Mutating a nanobody against a FeoA-like protein

The target was a ferrous iron transporter FeoA-like domain-containing protein from Bacillaceae.

Target sequence: MDLHAVQLGEKVKVKDLQQVDALLMKRLNAFGVKEGCQVCMIQKGWFSGACIMECQGQKIGLRKKDLMNIKVEQL

Starting nanobody, numbered sequentially along the chain: QVQLQESGGGLVQAGDSLRLSCAASGRTFSINIYGWFRQAPGKEREFVAGIRVSGGSTHYADFVKGRFTISRDNVKNTVYLQMNSLKPEDTAVYYCAAGRETYVDGYYTYELYWGQGTQVTVSS

Co-folded model of the target and the binder:
């Protein structure tokens, strides 16, 4: 499943990042987000439409389309 | 660090108005955005309205247009949601949120705080 399908607050594990673009991959690497990391969605649709994901205590803004390209699995 | 306390919820009839308040306390110095969200039974929490501390710019979800107004008292660190022309579909728990939005390396990072929520029930 992808991150778009994850319920808010549900902890999941990053399975596959093969479909993320180079800019998103740079962002994820800068925050230490890689295959095997536990993440959860904090909010889908914030002020101006951003989606907020948490990993390792940090919250980053993602575009809605980015959620569809981050593949995850249940813990 | 930041505490948010909502108030003003209740049971009203369709067409009525309510005003929600959110008092922010604690280390509010770094907060640059406030907002209201709502969560109806069986649904995910959704954005309702937001206001930036600097400049006071506002943004509303499409379903709100013309009915709700967000405002902020700069002195009291209190955010309001004036809700007019309420409909049964507005029934939800309403949450105040506060955030520090920071631009880093081409994207935004967030520190977020949430209130415990206040129930709004609109009967037909």
């Amino acid at each position: 499943m992808d991150l778009h399908a994850v319920q808010l607050g549900e902890k999941v594990k990053v399975k596959d990042l093969q479909q993320v673009d180079a800019l998103l991959m740079k962002r994820l690497n800068a925050f230490g987000v890689k295959e095997g990391c536990q993440v959860c969605m904090i909010q889908k649709g914030w002020f101006s439409g951003a989606c907020i994901m948490e990993c390792q205590g940090q919250k980053i803004g993602l575009r809605k389309k980015d959620l569809m390209n981050i593949k995850v699995e249940q813990l | 660090q930041v505490q948010l306390q909502e108030s003003g919820g209740g049971l009203v009839q369709a067409g009525d108005s309510l005003r929600l308040s959110c008092a922010a306390s604690g280390r509010t110095f770094s907060i640059n955005i406030y907002g209201w969200f709502r969560q109806a039974p069986g649904k995910e929490r959704e954005f309702v309205a937001g206001i930036r501390v600097s400049g006071g710019s506002t943004h509303y979800a499409d379903f709100v247009k013309g009915r709700f107004t967000i405002s902020r008292d700069n002195v009291k660190n209190t955010v309001y949601l004036q809700m007019n022309s309420l409909k049964p579909e507005d029934t939800a728990v309403y949450y105040c949120a506060a955030g520090r939005e920071t631009y880093v390396d081409g994207y935004y990072t967030y520190e977020l705080y949430w209130g415990q929520g206040t129930q709004v029930t609109v009967s037909s």

All structures and binding outcomes here are computer predictions, not measurements.

The first mutant was Y110Q. The binder's Tyr110, in CDR3, lay against target Ile52, Lys59, Ile60 and Gly61, with a backbone hydrogen bond to Lys59. In the prediction, the mutant appeared to bind far more weakly than its parent, the starting design. It could not be placed reliably on the target, probably because a polar glutamine cannot cover that largely nonpolar patch as a ring does.

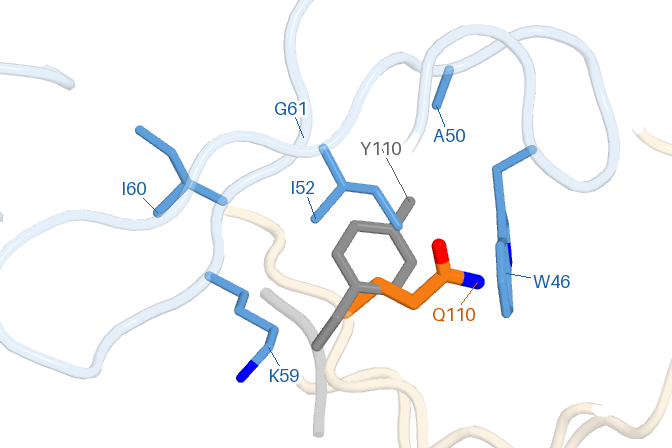
Y110Q laid onto the parent's pose near target Ile52 and Lys59, with the old side chain gray, the new one orange and target residues blue. Only one of the repeated predictions is pictured each time, with dashes for its possible hydrogen bonds; some don't hold up in repeat predictions, and the text doesn't count them.

D105K+L112I changed CDR3 at Asp105, which had no lasting target contact, and Leu112, which rested on target Trp46, Ile52 and Lys59. Of the two designs, the better predicted binder was the mutant, which became the parent. Ile112 kept the same partners and Lys105 found no steady one, so the contacts did not explain the gain.

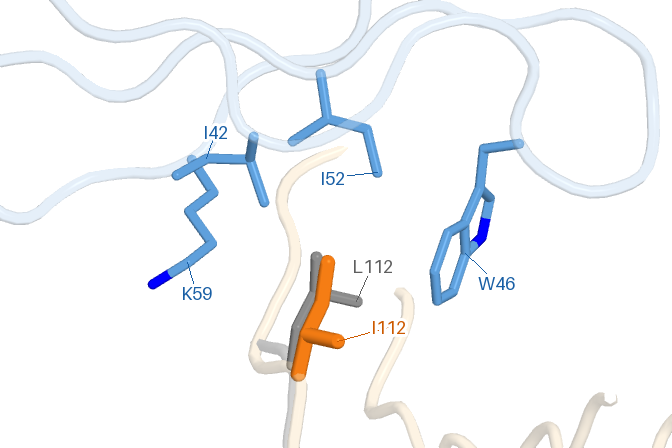
L112I beside target Trp46, Ile52 and Lys59.

In I51T+Y107Q+Y110V, the binder's Ile51 in CDR2 had grazed target Phe47, Tyr107 had leaned on target Arg27 and Phe31, and Tyr110 had covered target Trp46, Ile52, Lys59 and Ile60. Introducing these mutations gave much looser predicted binding and no dependable pose. Removing both aromatic rings probably cost too much buried surface, though no single mutation could be blamed.

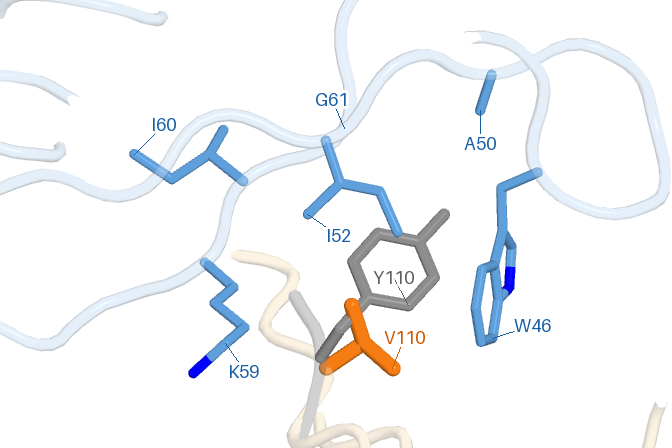
Y110V laid onto the parent's pose near target Trp46, Ile52 and Lys59.

I33E+G99L+Y103P replaced Ile33 in CDR1, which touched target Phe47, and the CDR3 residues Gly99 and Tyr103, which had no steady partners. The computed verdict was a far worse binder, with no settled placement. A carboxylate facing an aromatic ring may have been costly, and losing a glycine while adding a proline may have distorted the loop.

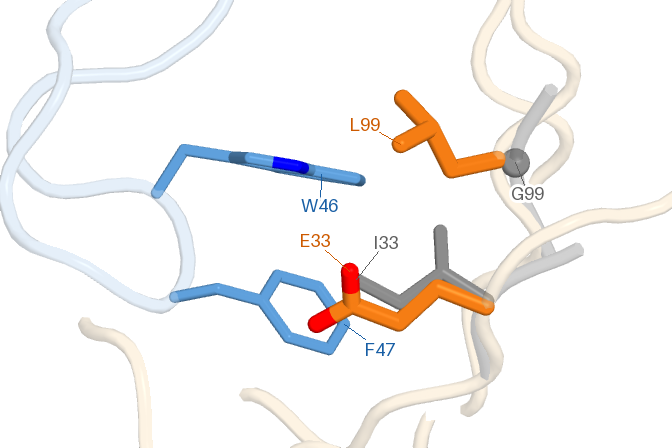
I33E and G99L laid onto the parent's pose near target Trp46 and Phe47.

G106H+Y110L altered the binder's Gly106, then without a steady contact, and Tyr110, which spanned target Trp46, Ile52, Lys59 and Ile60. The mutant was predicted to fall far short of the parent. The pose shifted: His106 met target Asp21 and Leu23, Leu110 moved its backbone bond from Lys59 to Gly61, and binder Tyr108 reached target Ser48 and Ala50. Meanwhile, framework Glu44 lost its bonds to target Leu8 and Lys44, and framework Arg45 its bond to target Ile42. The new contacts apparently did not repay those losses.

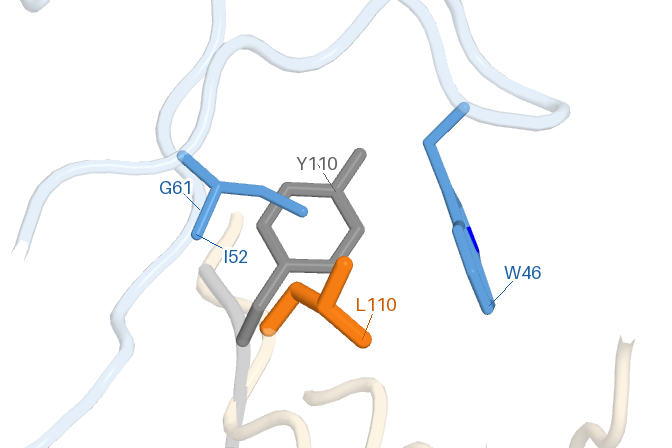
Y110L near target Trp46, Ile52 and Gly61, with the old binder laid onto the new pose.

N32S+I33A+T109S shortened the binder's Asn32, which had no steady partner, Ile33, which met target Phe47, and Thr109, which met target Phe31. The parent was by far the better predicted binder, and the mutant had no trustworthy pose. Trimming nonpolar contact from both phenylalanines at once was a plausible cause.

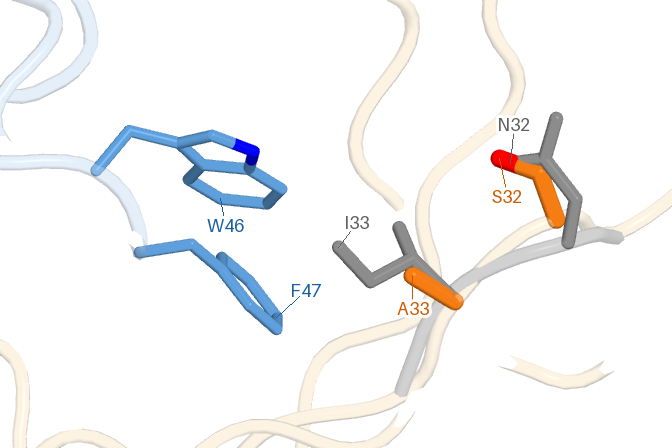
I33A and N32S laid onto the parent's pose near target Trp46 and Phe47.

Y107V replaced the CDR3 ring that lay against Arg27 and Phe31 on the target's helix. It brought tighter predicted binding and was carried forward. Val107 kept both partners and added target Ile60. Binder Val104 now met Phe31 and Gly106 made a backbone hydrogen bond to Arg27, although Tyr110 lost its packing against Lys59. A compact nonpolar side chain probably let the loop sit closer to the helix.

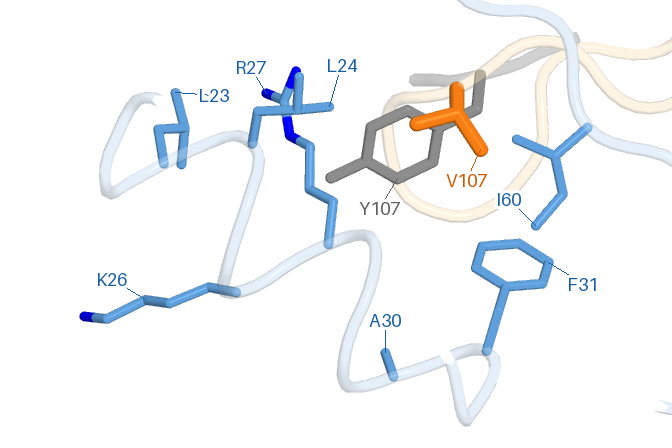
Y107V beside target Arg27, Phe31 and Ile60.

In I33F+V107L+Y108W, the binder's Ile33 had touched target Trp46 and Phe47, Val107 had touched Arg27, Phe31 and Ile60, and Tyr108 had bonded backbone to backbone with Gly61. This was predicted to be a better binder and became the parent. The new residues kept the same partners. Elsewhere, binder Phe47, His59 and Tyr110 gained packing against target Trp46, Phe47 and Lys59 respectively, while binder Ile112 left target Ile52 and Trp114 left target Trp46. Larger hydrophobic side chains may have filled the interface better, but their separate contributions were unknown.

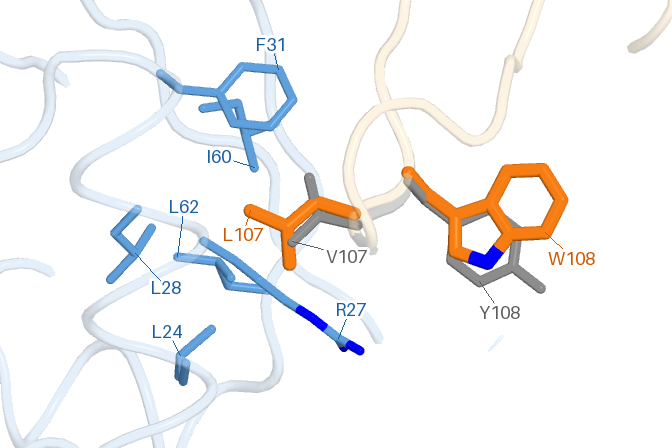
V107L and Y108W near target Arg27, Phe31 and Ile60.

I51F+Y110N changed the binder's Ile51, at the fringe of target Phe47, and Tyr110, which covered target Trp46, Ile52 and Lys59 through Gly61. The mutant appeared far weaker than the parent in the prediction and found no reliable pose. A small amide at 110 probably failed as glutamine had, though Phe51 may have contributed.

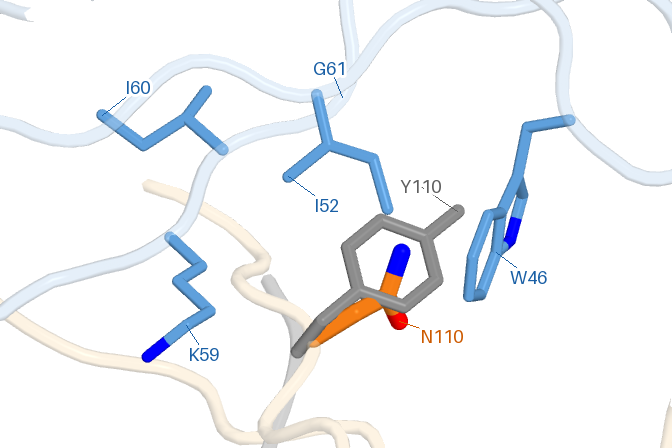
Y110N laid onto the parent's pose near target Trp46, Ile52 and Lys59.

K105D+L107Y+W108Y restored starting residues in CDR3, where Lys105 now touched target Phe31, Leu107 touched Arg27, Phe31 and Ile60, and Trp108 bonded to Gly61. Of the two, the parent was much the better predicted binder. Tyr108 kept the backbone bond, but Tyr107 did not reach Ile60, and both Asp105 and binder Val104 lost Phe31. This fitted the idea that tyrosine at 107 held the loop off the helix.

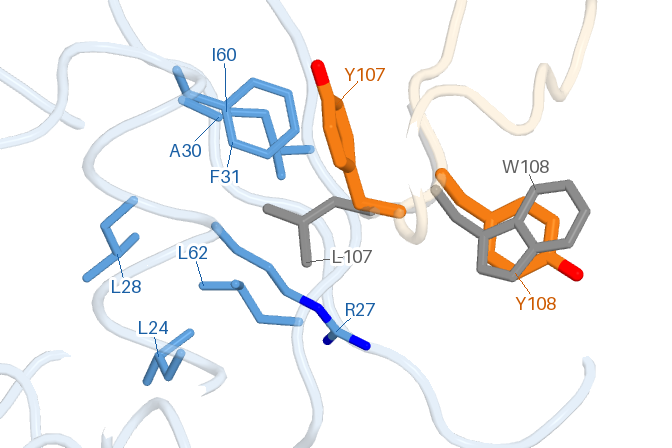
L107Y and W108Y near target Arg27, Phe31 and Ile60.

L107R+Y110W replaced the binder's Leu107, set among target Arg27, Phe31 and Ile60, and Tyr110, lying over target Trp46, Ile52 and Lys59 through Gly61. Predicted binding became far looser, with no credible placement. Arginine would bring positive charge close to target Arg27, and tryptophan may have been too bulky; either could have been responsible.

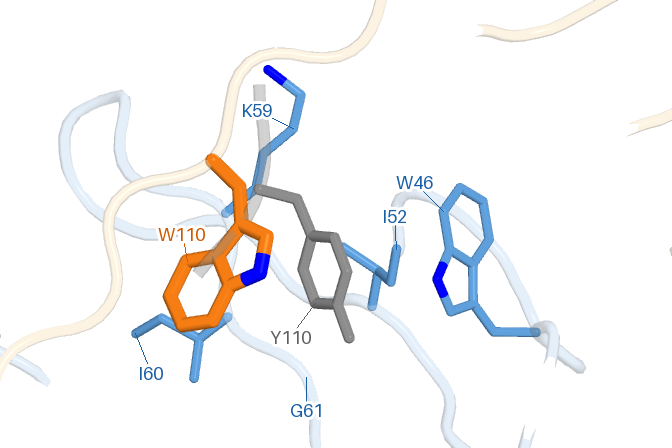
Y110W laid onto the parent's pose near target Trp46, Ile52 and Lys59.

L107T changed only the CDR3 leucine touching target Arg27, Phe31 and Ile60. The prediction marked it a much worse binder and gave no firm pose. Threonine is shaped like valine, which had suited this site in an earlier parent, so burying a hydroxyl among hydrophobic residues was the likely problem.

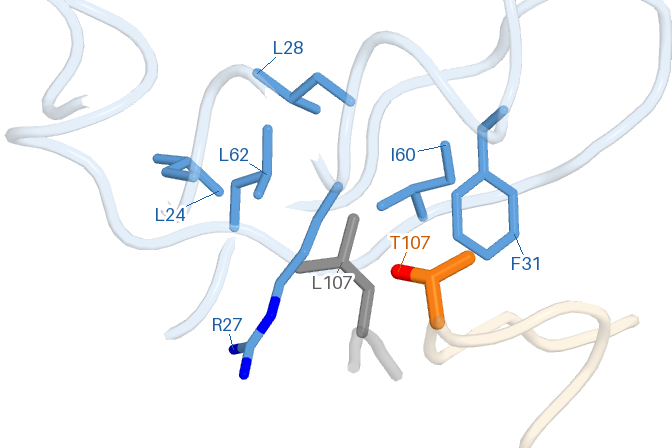
L107T laid onto the parent's pose near target Leu28, Phe31 and Ile60.

Y110E put an acid in place of the binder ring covering target Trp46, Ile52 and Lys59 through Gly61. The mutant was predicted to trail the parent badly and could not be positioned with confidence. Any attraction to Lys59 apparently failed to offset losing the ring and placing a charge on nonpolar surface.

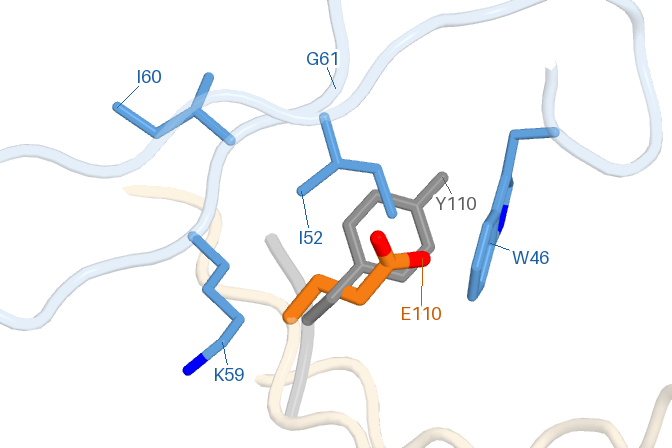
Y110E laid onto the parent's pose near target Trp46, Ile52 and Lys59.

G50R added a long side chain in CDR2, where Gly50 had only brushed target Phe47. The better predicted binder was the parent. Arg50 did lie against that ring, but binder His59 lost its contact with it, binder Phe47 lost target Trp46, and Tyr110 lost its packing against target Lys59. The arginine probably crowded its neighbours.

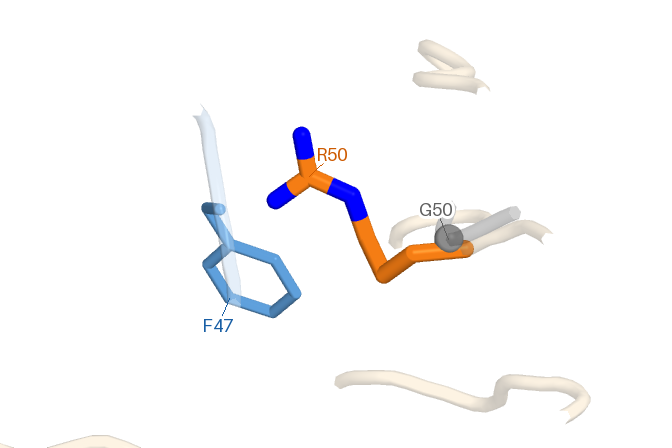
G50R beside target Phe47.

V104A trimmed a CDR3 residue resting on target Phe31. Predicted binding held about steady, and the parent was retained. Ala104 only skimmed the ring, suggesting that this contact was peripheral.

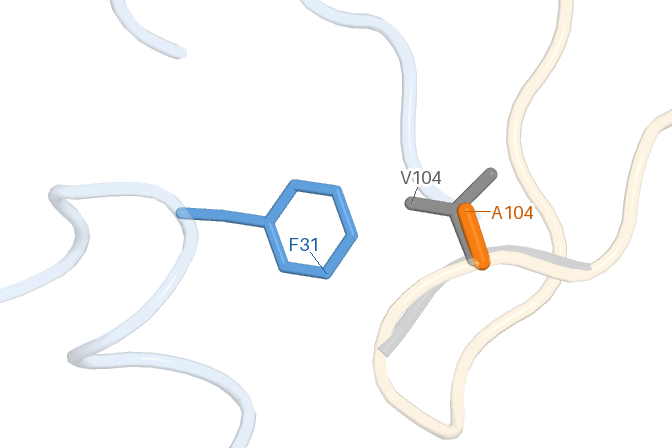
V104A beside target Phe31.

I51M+Y110V changed the binder's Ile51, which grazed target Phe47, and Tyr110, which covered target Trp46, Ile52 and Lys59 through Gly61. The computed result was a worse binder. Met51 remained marginal, and Val110 kept the backbone bond to Lys59 but none of the packing. Binder Glu101 gained a hydrogen bond to target Trp46 and Leu107 reached target Leu28, which may have softened the loss of the ring.

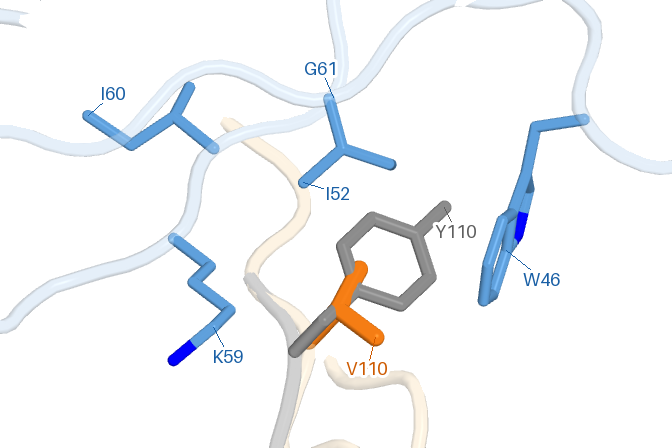
Y110V beside target Trp46, Ile52 and Lys59.

In V104K+L107V+I112D, the binder's Val104 had touched target Phe31, Leu107 had touched Arg27, Phe31 and Ile60, and Ile112 had touched Trp46 and Lys59. The mutant appeared far inferior to the parent in the prediction, with no convincing pose. Since valine had been tolerated at 107, the new charges were the likelier cause, particularly aspartate against Trp46.

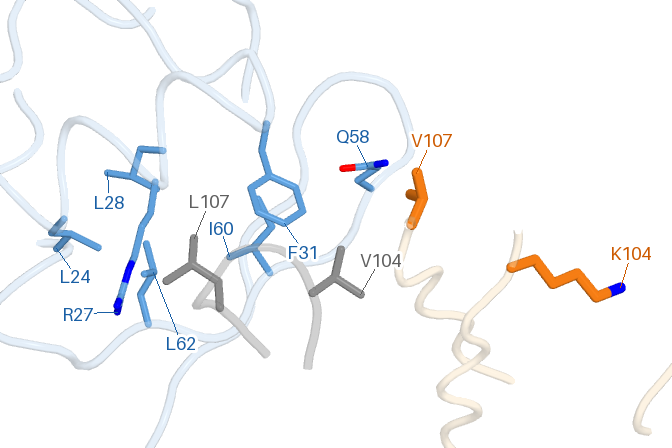
L107V and V104K laid onto the parent's pose near target Arg27, Phe31 and Ile60.

K105G+T109S+Y110F changed the binder's Lys105 and Thr109, both against target Phe31, and Tyr110, over target Trp46, Ile52 and Lys59 through Gly61. The parent was the better predicted binder by a wide margin. Ser109 and Phe110 kept their partners, while Gly105 traded Phe31 for a backbone bond to Arg27. Binder Glu101, Val104 and Leu107 gained contacts, but framework Glu44 lost its salt bridge to target Lys44, Arg45 its bond to target Ile42, and binder Phe47 its contact with target Trp46. Those losses may explain the drop, which could not be pinned on the missing tyrosine hydroxyl.

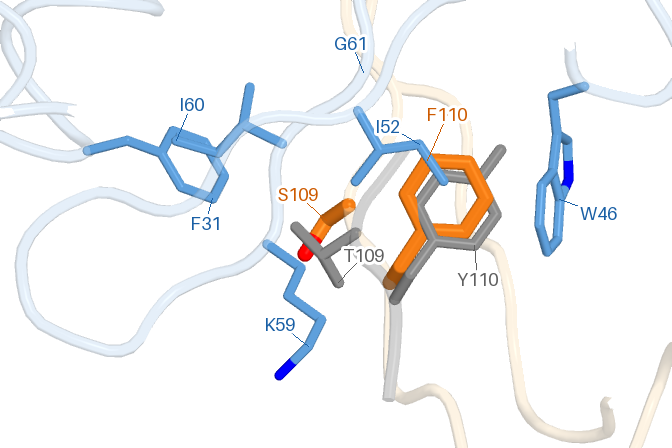
Y110F and T109S near target Phe31, Trp46, Ile52 and Lys59.

The best design was the parent established by I33F+V107L+Y108W, differing from the start by I33F+D105K+Y107L+Y108W+L112I. It had a confidently modelled interface and was predicted to bind far better than the starting nanobody.

Final sequence: QVQLQESGGGLVQAGDSLRLSCAASGRTFSINFYGWFRQAPGKEREFVAGIRVSGGSTHYADFVKGRFTISRDNVKNTVYLQMNSLKPEDTAVYYCAAGRETYVKGLWTYEIYWGQGTQVTVSS

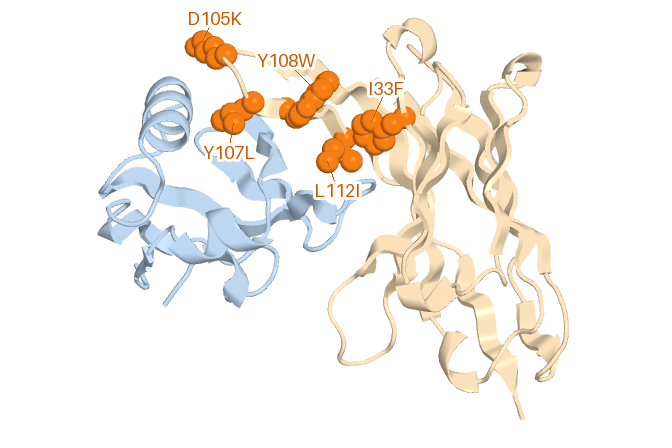
The final complex, with the target pale blue, the binder pale orange and side chains that differ from the start as orange spheres.

Overall, the predictions favored a CDR3 that bonded backbone to backbone with target Lys59 and Gly61 and covered the surrounding hydrophobic surface. Binder position 110 was best left as tyrosine: every mutant replacing it fared worse, although only glutamine and glutamate were tested alone. Position 107, facing target Arg27, Phe31 and Ile60, favored leucine or valine over tyrosine or polar residues. Around target Trp46 and Phe47, the best design had phenylalanine at binder position 33 and isoleucine at 112. These, like Lys105 and Trp108, were supported only in combination, while position 104 tolerated alanine.

The predictions also favored keeping framework Glu44 and Arg45 bonded to target Leu8, Ile42, Gln43 and Lys44. They argued against polar or charged groups on the hydrophobic patches, arginine at binder position 50, and new contacts gained at the expense of established ones.